# Recognition of an N-acetyltransferase domain-containing protein by a nanobody

The target was an N-acetyltransferase domain-containing protein.

Target sequence: MITRPIEQRDNAAVREIIRESLESHGLAIPGSAYFDPQLGELAQFYDSLPHAGYWVVEVEGRVMGGVGIAPFGIAPFGTAICELQKLYLRPEVQGRGLSRLLMDEALSFAACHYGQCYLETTHSLRTACILYEKYGFRLLPEPLPGSEHSAMDAWYLKDLEPHP

Starting nanobody, numbered sequentially along the chain: QVKLEESGGGLVQAGRSLRLSCAASEHLSSIIIMGWFRQAPGKERESVAVIIIGNGRTSYADSVKGRFTISRDNAKKTLYLQMNSLKPEDTAVYYCAALYIGESIQISWGQGTQVTVSS

Here is the predicted structure of the unmutated complex.
Amino acid sequence: MITRPIEQRDNAAVREIIRESLESHGLAIPGSAYFDPQLGELAQFYDSLPHAGYWVVEVEGRVMGGVGIAPFGIAPFGTAICELQKLYLRPEVQGRGLSRLLMDEALSFAACHYGQCYLETTHSLRTACILYEKYGFRLLPEPLPGSEHSAMDAWYLKDLEPHP
Amino acid sequence: QVKLEESGGGLVQAGRSLRLSCAASEHLSSIIIMGWFRQAPGKERESVAVIIIGNGRTSYADSVKGRFTISRDNAKKTLYLQMNSLKPEDTAVYYCAALYIGESIQISWGQGTQVTVSS
């Protein structure tokens, strides 16, 4: 099992993982990541952003999921905060600790550049919500200003500690 | 609603220091981010320094790095900006702002304090 930065050759597989996951939860709807314009070009999208990345996990040479970190702008405060984005795994590898591997990679990267990490999700994704809470994310009463995924109904924020 | 009140501005000669204060009407524990911003005549308001209240992490505009320090005192509900080695180009109205969690998430601004640096 290997985590690595996304490459252009992974774009199609990651897109299908994300779209299939959202479909299976009834979230192939406006205001979810399903219709994000960057979805087919994630490698290029994250390369184009400052202090951003997307990581994939491989199992036996096959991409099985990923997670992203991107700057989250809050006018007028700028991008002191990042957003954790598009954490998904293929169903056949769930329950094997791969989501924790991806979370550790993403949050370690984020702590180098940001003071806080924000994410949007839905309460119906219960396993994901439990994971976020175990990682010290706290639930917010509403989305932060600048939110773009109106179909989500749960919003979390975590303070990032400086790297030693 | 959080109310913010700046103080400590004034007229100062280049090379000298000033310390700005921003008193908040509420405990800082309900605030996510605070910052200092400035607006010179005829220019856009720009970020000077930002602090994450929960963990104290800070960021600064390149033009002020090494000269300005943002800090907070939670017991006094006060944000500070220590401004050292002041330059004429630091002349501006300085504003304090906070992103606050109340019944809703919103941004509060202070009314501003004038800083004038003479050469």

Every structure and every effect on binding described here came from computer prediction, and none was measured.

## Trial 1: p.Ile33Pro

The mutation p.Ile33Pro, in CDR1 of the nanobody, left predicted binding about the same. Ile33 had rested against the target's Phe77, in a loop, and Ile81, in a strand. Proline kept the contact with Phe77 but no longer reached Ile81.

Elsewhere, the nanobody's Ile32 and Ile52 gained contacts with target Gln116 and Ala80, respectively, while its Asn55 and Arg57 each lost a hydrogen bond to the target backbone. Proline is compact but still nonpolar, which may have been enough beside the phenyl ring. The starting sequence remained the working design.

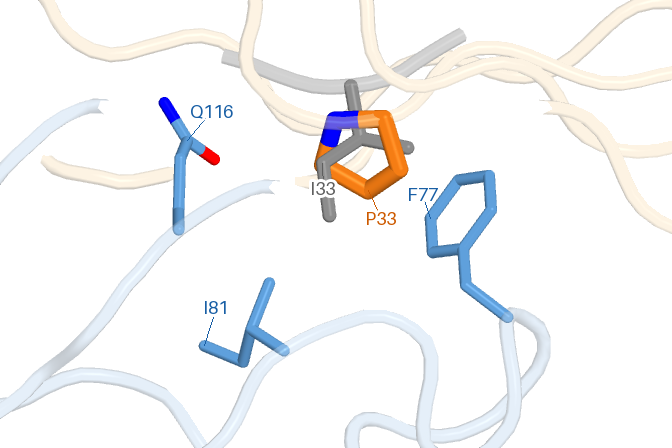
The p.Ile33Pro site, with the old side chain in gray, the new one in orange, and target residues Phe77, Ile81 and Gln116 in blue. In every panel, a dashed line is a polar contact in that particular model; the description keeps to bonds found in a majority of the models.

## Trial 2: p.Ala97Ile

Predicted binding was much weaker with p.Ala97Ile, in CDR3. The methyl group of Ala97 had lain against the target's Phe77, whereas the isoleucine variant could not be placed on the target with confidence.

A larger hydrophobic side chain helps only if there is space for it to fill. Isoleucine branches close to the backbone, and it probably crowded the spot occupied by the target's ring. Alanine was retained.

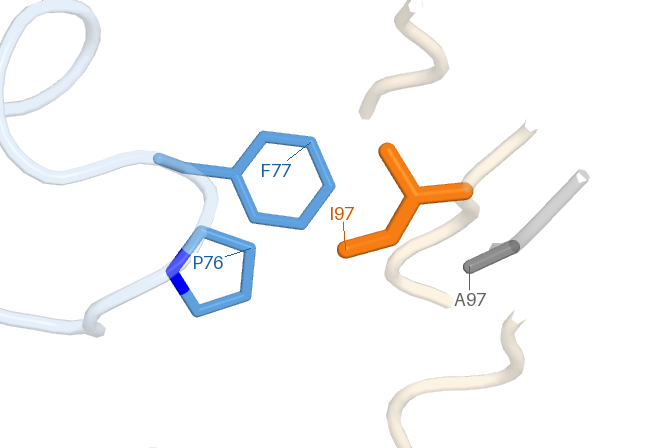
The p.Ala97Ile site, shown with target residues Pro76 and Phe77.

## Trial 3: p.Arg57Ile

In CDR2, p.Arg57Ile made no appreciable difference to predicted binding. Arg57 had formed hydrogen bonds to the target backbone at Ala111, in a helix, and at Tyr114 and Leu160, in loops. It had also lain against target Gly115 and Pro162. Isoleucine, whose side chain cannot form hydrogen bonds, kept only the contact with Pro162.

The arginine network thus seemed to contribute less than its appearance suggested. Polar groups must give up bonds to water in order to bond to a partner, so their net benefit can be small. The working design kept Arg57.

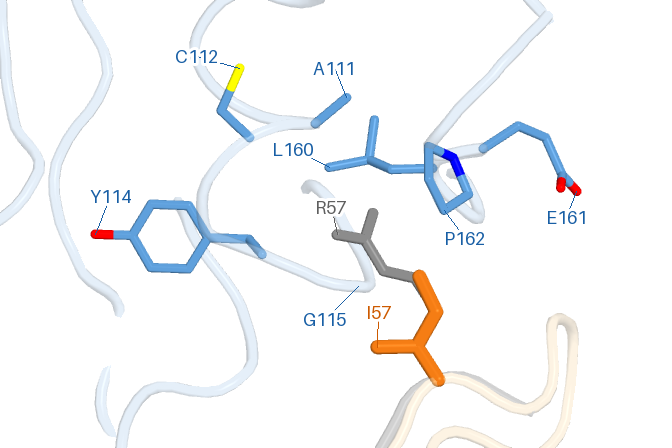
The p.Arg57Ile site, with target residues including Ala111, Tyr114, Gly115, Leu160 and Pro162.

## Trial 4: p.Asn55Phe/p.Leu99His

The pair p.Asn55Phe/p.Leu99His, in CDR2 and CDR3, gave far weaker predicted binding. Asn55 had been hydrogen-bonded to the backbone of target Gly115 and Leu160, and Leu99 had made nonpolar contacts with target Phe77 and Pro145. No reliable binding arrangement emerged for the variant.

Each mutation ran against the local chemistry: phenylalanine replaced a small hydrogen-bonding amide with a bulky ring, and histidine brought polar nitrogen atoms to a hydrophobic patch. Either or both could have been responsible, and neither was carried forward.

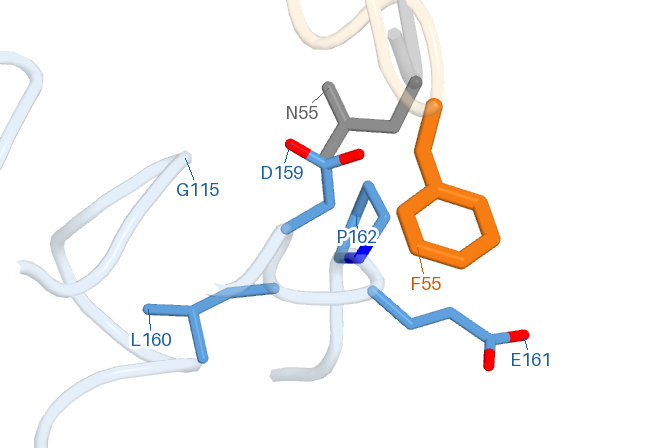
The p.Asn55Phe site, with target residues Gly115, Asp159, Leu160, Glu161 and Pro162.

## Trial 5: p.Ile33Tyr/p.Asn55Tyr

With p.Ile33Tyr/p.Asn55Tyr, predicted binding became much weaker. Ile33 had met the target's Phe77 and Ile81, and Asn55 the backbone of its Gly115 and Leu160. The position of the doubly mutated nanobody was too uncertain for new contacts to be assigned.

Tyrosine can form hydrogen bonds, but its hydroxyl lies much farther from the backbone than the amide of asparagine. It is also considerably larger than isoleucine. This trial and the preceding one cast suspicion on aromatic rings at position 55, although a second mutation clouded the reading each time. Both tyrosines were discarded.

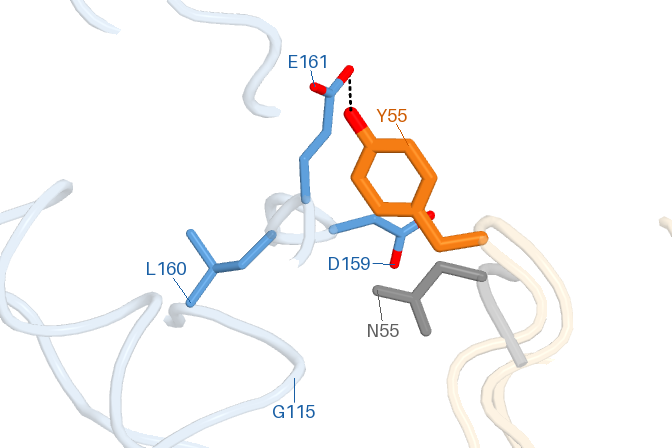
The p.Asn55Tyr site, with target residues Gly115, Asp159, Leu160 and Glu161.

## Trial 6: p.Arg57Lys

Predicted binding was essentially unchanged by p.Arg57Lys. Lysine preserved the positive charge and lay against target Tyr114 and Gly115, but it reproduced none of the arginine's hydrogen bonds to the target backbone.

Arginine, lysine and isoleucine had now performed similarly, so position 57 appeared to require neither a charge nor those particular bonds. Arg57 stayed in the working design.

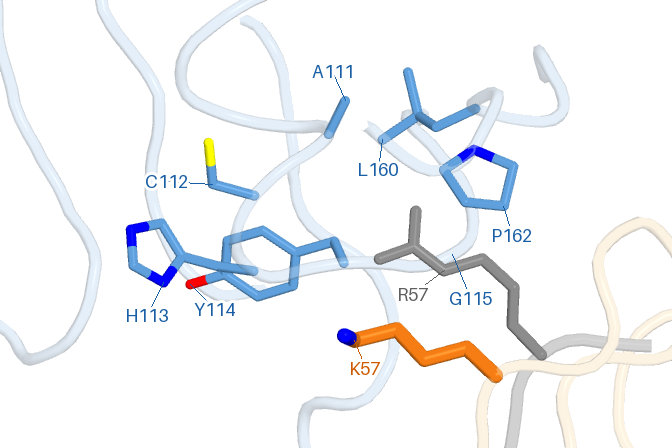
The p.Arg57Lys site, with target residues including Ala111, Tyr114, Gly115, Leu160 and Pro162.

## Trial 7: p.Gly35Ser

The CDR1 mutation p.Gly35Ser made predicted binding far weaker. Gly35 had only grazed the target's Phe77, yet with serine in its place the prediction failed to settle on a convincing complex.

A residue with little contact can still matter through the space it leaves open. Glycine has no side chain, and even the short one of serine may have obstructed the target's ring. An effect on the nanobody's own backbone was also possible. Glycine was kept.

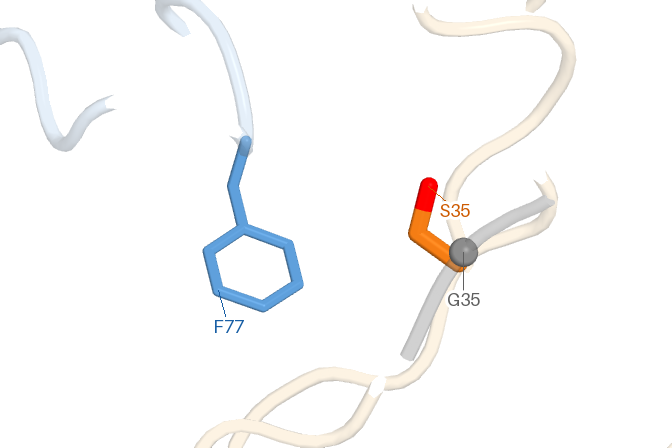
The p.Gly35Ser site, shown with target residue Phe77.

## Trial 8: p.Leu99Glu

Much weaker predicted binding followed p.Leu99Glu. Leucine had spanned two target loops by touching Phe77 and Pro145, while the glutamate variant had no dependable placement on the target.

These neighbors offer hydrocarbon surface and no positive charge to compensate a carboxylate stripped of water. The result suggested that position 99 needed a nonpolar side chain, which would also fit the earlier histidine-containing pair. The working design retained Leu99.

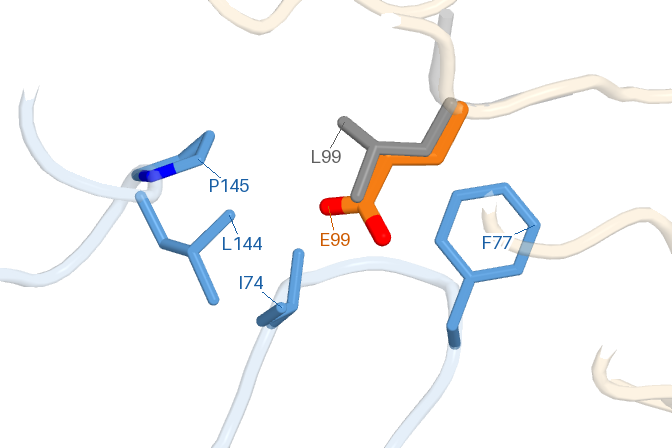
The p.Leu99Glu variant laid onto the earlier design's pose, with target residues Ile74, Phe77, Leu144 and Pro145.

## Trial 9: p.Gly35Asn

For p.Gly35Asn, predicted binding was far weaker than for the working design. The marginal contact of glycine with target Phe77 gave way to a complex that could not be modelled confidently.

Asparagine often substitutes for glycine where an unusual backbone conformation is needed, but it takes up more room than serine. Together, the two results pointed to a lack of space here, although both side chains were polar and that may have contributed. Gly35 remained.

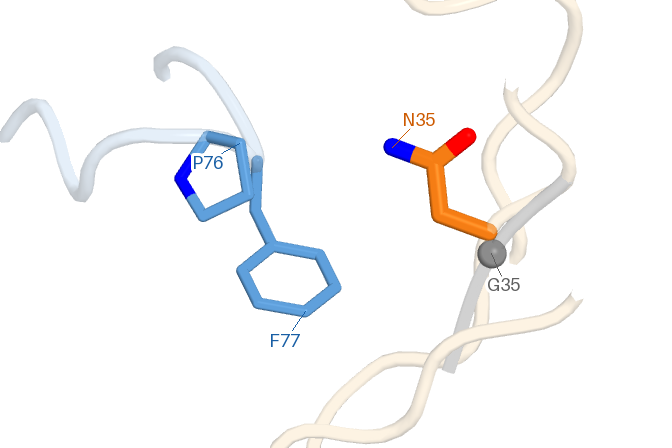
The p.Gly35Asn site, shown with target residues Pro76 and Phe77.

## Trial 10: p.Ile52Val

Predicted binding grew stronger with p.Ile52Val, in CDR2. Valine, shorter by one carbon, lay against the same target residues as isoleucine had: Gly115 and the adjoining strand residue Gln116.

The differences appeared elsewhere. The nanobody's Asn55 gained packing against target Gly115 and Pro162, and its Arg57 gained a hydrogen bond to the backbone of target Cys112 while losing contact with Pro162. Its Ile33 no longer touched target Ile81. The smaller side chain may have let CDR2 settle more comfortably, though the contacts did not establish a cause. Val52 entered the working design.

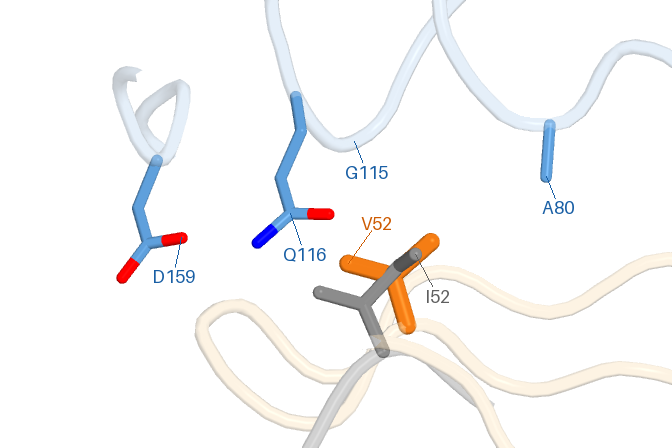
The p.Ile52Val site, with target residues Ala80, Gly115, Gln116 and Asp159.

## Trial 11: p.Ile32Leu/p.Ile33Pro

Combining p.Ile32Leu/p.Ile33Pro in CDR1 resulted in weaker predicted binding. Leu32 touched the target's strand residue Leu157, as Ile32 had, and Pro33 preserved the contact with target Phe77. The nanobody's Ile107 even gained a contact with target Pro76.

These contacts did not explain the decline. Proline had been tolerated in the starting sequence, but its rigid backbone may have been less suitable beside Leu32 or in the presence of Val52. The pair was not adopted.

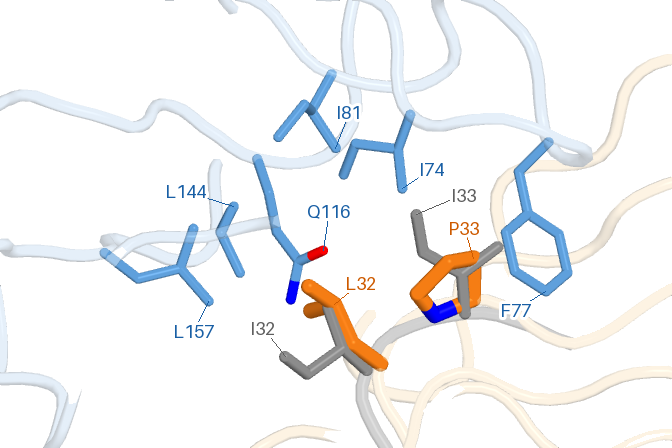
The p.Ile32Leu/p.Ile33Pro sites, with target residues including Phe77, Ile81, Gln116 and Leu157.

## Trial 12: p.Ile32Leu/p.Ser104His

The pair p.Ile32Leu/p.Ser104His, in CDR1 and CDR3, produced stronger predicted binding. Leucine again maintained the contact with target Leu157. Ser104 had scarcely reached the target's loop residue Glu142, whereas His104 both lay against it and formed a hydrogen bond with it.

Histidine extends farther than serine, and its ring can donate a hydrogen bond to a carboxylate. This was a plausible source of the gain, but neither mutation was tested alone, so the credit belonged to the pair. Both joined Val52 in the working design.

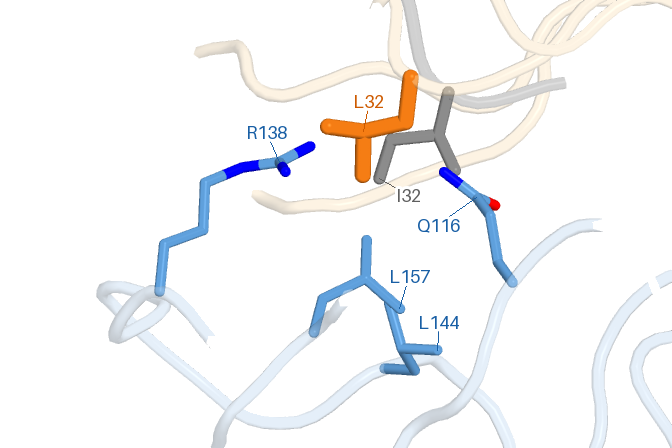
The p.Ile32Leu site, with target residues Gln116, Arg138, Leu144 and Leu157.

## Trial 13: p.Val50Tyr

With p.Val50Tyr, in CDR2, predicted binding was stronger. Valine had touched the target's Phe77. Tyrosine instead lay against target Ala80 and Gly115 and formed a hydrogen bond to the Gly115 backbone. In CDR3, the nanobody's Ile105 also gained a contact with target Pro141.

Alanine and glycine leave the target's backbone accessible. Tyrosine probably suited this surface because its ring could cover the small residues while its hydroxyl reached a polar partner. Tyr50 was carried forward.

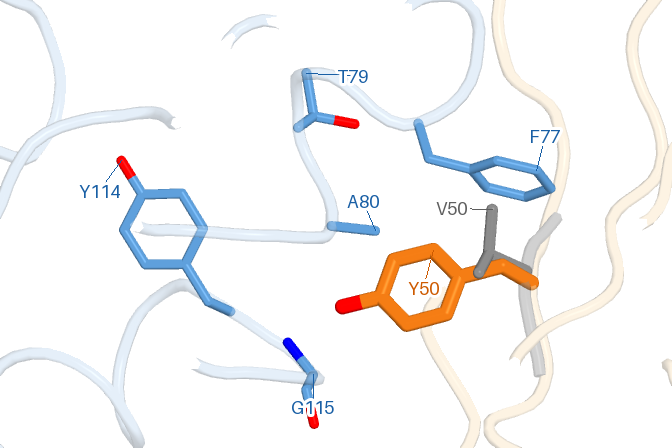
The p.Val50Tyr site, with target residues Phe77, Thr79, Ala80, Tyr114 and Gly115.

## Trial 14: p.Tyr50Val/p.Ala97Phe

Predicted binding became far weaker with p.Tyr50Val/p.Ala97Phe. Tyr50 had engaged target Ala80 and Gly115, and Ala97 had been in light contact with target Pro76 and Phe77. The variant yielded no trustworthy model of the complex.

Restoring valine merely recreated the previous working design, so the failure to find a binding arrangement pointed to Phe97. As with isoleucine at that position, the likely problem was excess bulk beside the target's loop. Tyr50 and Ala97 were retained.

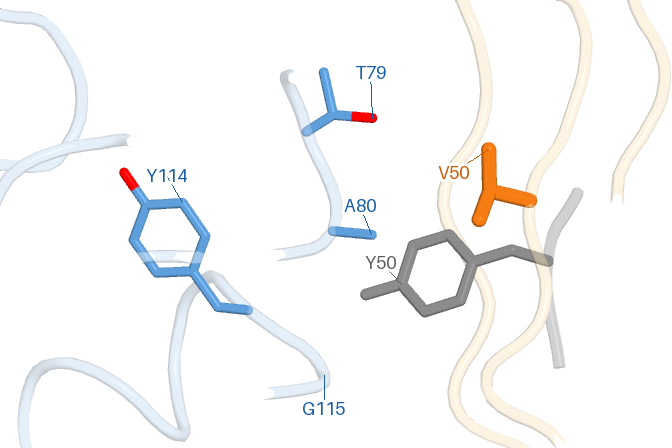
The p.Tyr50Val site, with target residues Thr79, Ala80, Tyr114 and Gly115.

## Trial 15: p.Tyr50Asn

The mutation p.Tyr50Asn gave much weaker predicted binding. Asparagine touched target Phe77 and Ala80 but lost both the packing and the hydrogen bond that tyrosine had made with Gly115. The nanobody's Ala97 gained closer contact with Phe77, while its Ile107 lost contact with target Ile74.

Hydrogen-bonding capacity alone was apparently insufficient. Asparagine seemed too short to reach Gly115, and it placed a polar amide beside nonpolar residues. The working design kept Tyr50.

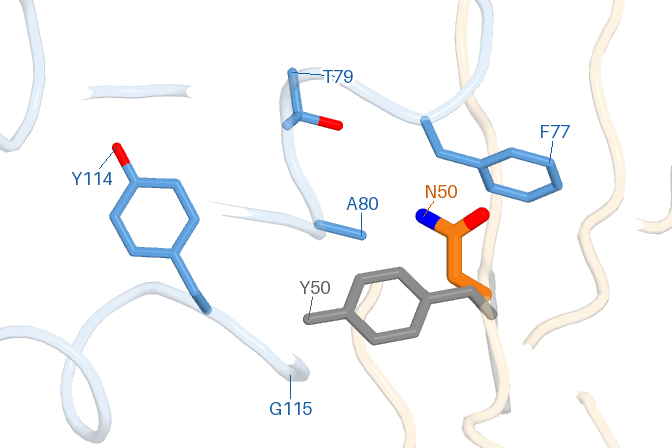
The p.Tyr50Asn site, with target residues Phe77, Thr79, Ala80, Tyr114 and Gly115.

## The final design

The best design carried p.Ile32Leu/p.Val50Tyr/p.Ile52Val/p.Ser104His. Its predicted binding was far stronger than that of the starting nanobody, and its interface was modelled with confidence.

Final sequence: QVKLEESGGGLVQAGRSLRLSCAASEHLSSILIMGWFRQAPGKERESVAYIVIGNGRTSYADSVKGRFTISRDNAKKTLYLQMNSLKPEDTAVYYCAALYIGEHIQISWGQGTQVTVSS

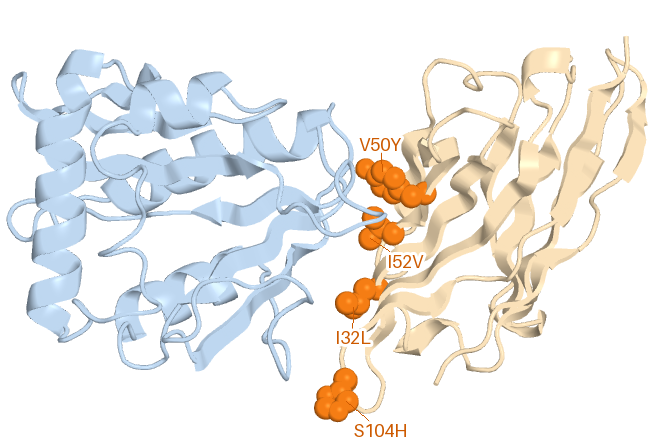
The whole final complex, with the target in pale blue, the nanobody in pale orange, and side chains that differ from the start as orange spheres.

## What the target wants from a binder

The predictions favored a nonpolar cradle for the target loop bearing Ile74, Pro76 and Phe77. The nanobody supplied it through Ile33, Leu99 and Ile107 and the framework residues Phe37 and Trp109, although the last three were never varied. Gly35 and Ala97 appeared to leave the room this loop needed.

Around target Ala80, Gly115 and Gln116, the favored residues were tyrosine at nanobody position 50, for its reach and hydroxyl, and the compact valine at 52. Asn55 bonded to the target backbone at Leu160, while position 57 accepted charged and nonpolar side chains alike. On the target's loop from Leu140 to Pro145, the nanobody's Ile101 and Ile105 provided nonpolar packing, and His104 offered a hydrogen bond to Glu142. That histidine was favored together with Leu32, which rested on target Leu157.

The predictions argued against larger side chains at nanobody positions 35 and 97, a negative charge at 99 and a short polar residue at 50. Aromatic rings at 55, tyrosine at 33 and histidine at 99 were also suspect, though seen only in paired mutations, and proline at 33 offered no advantage.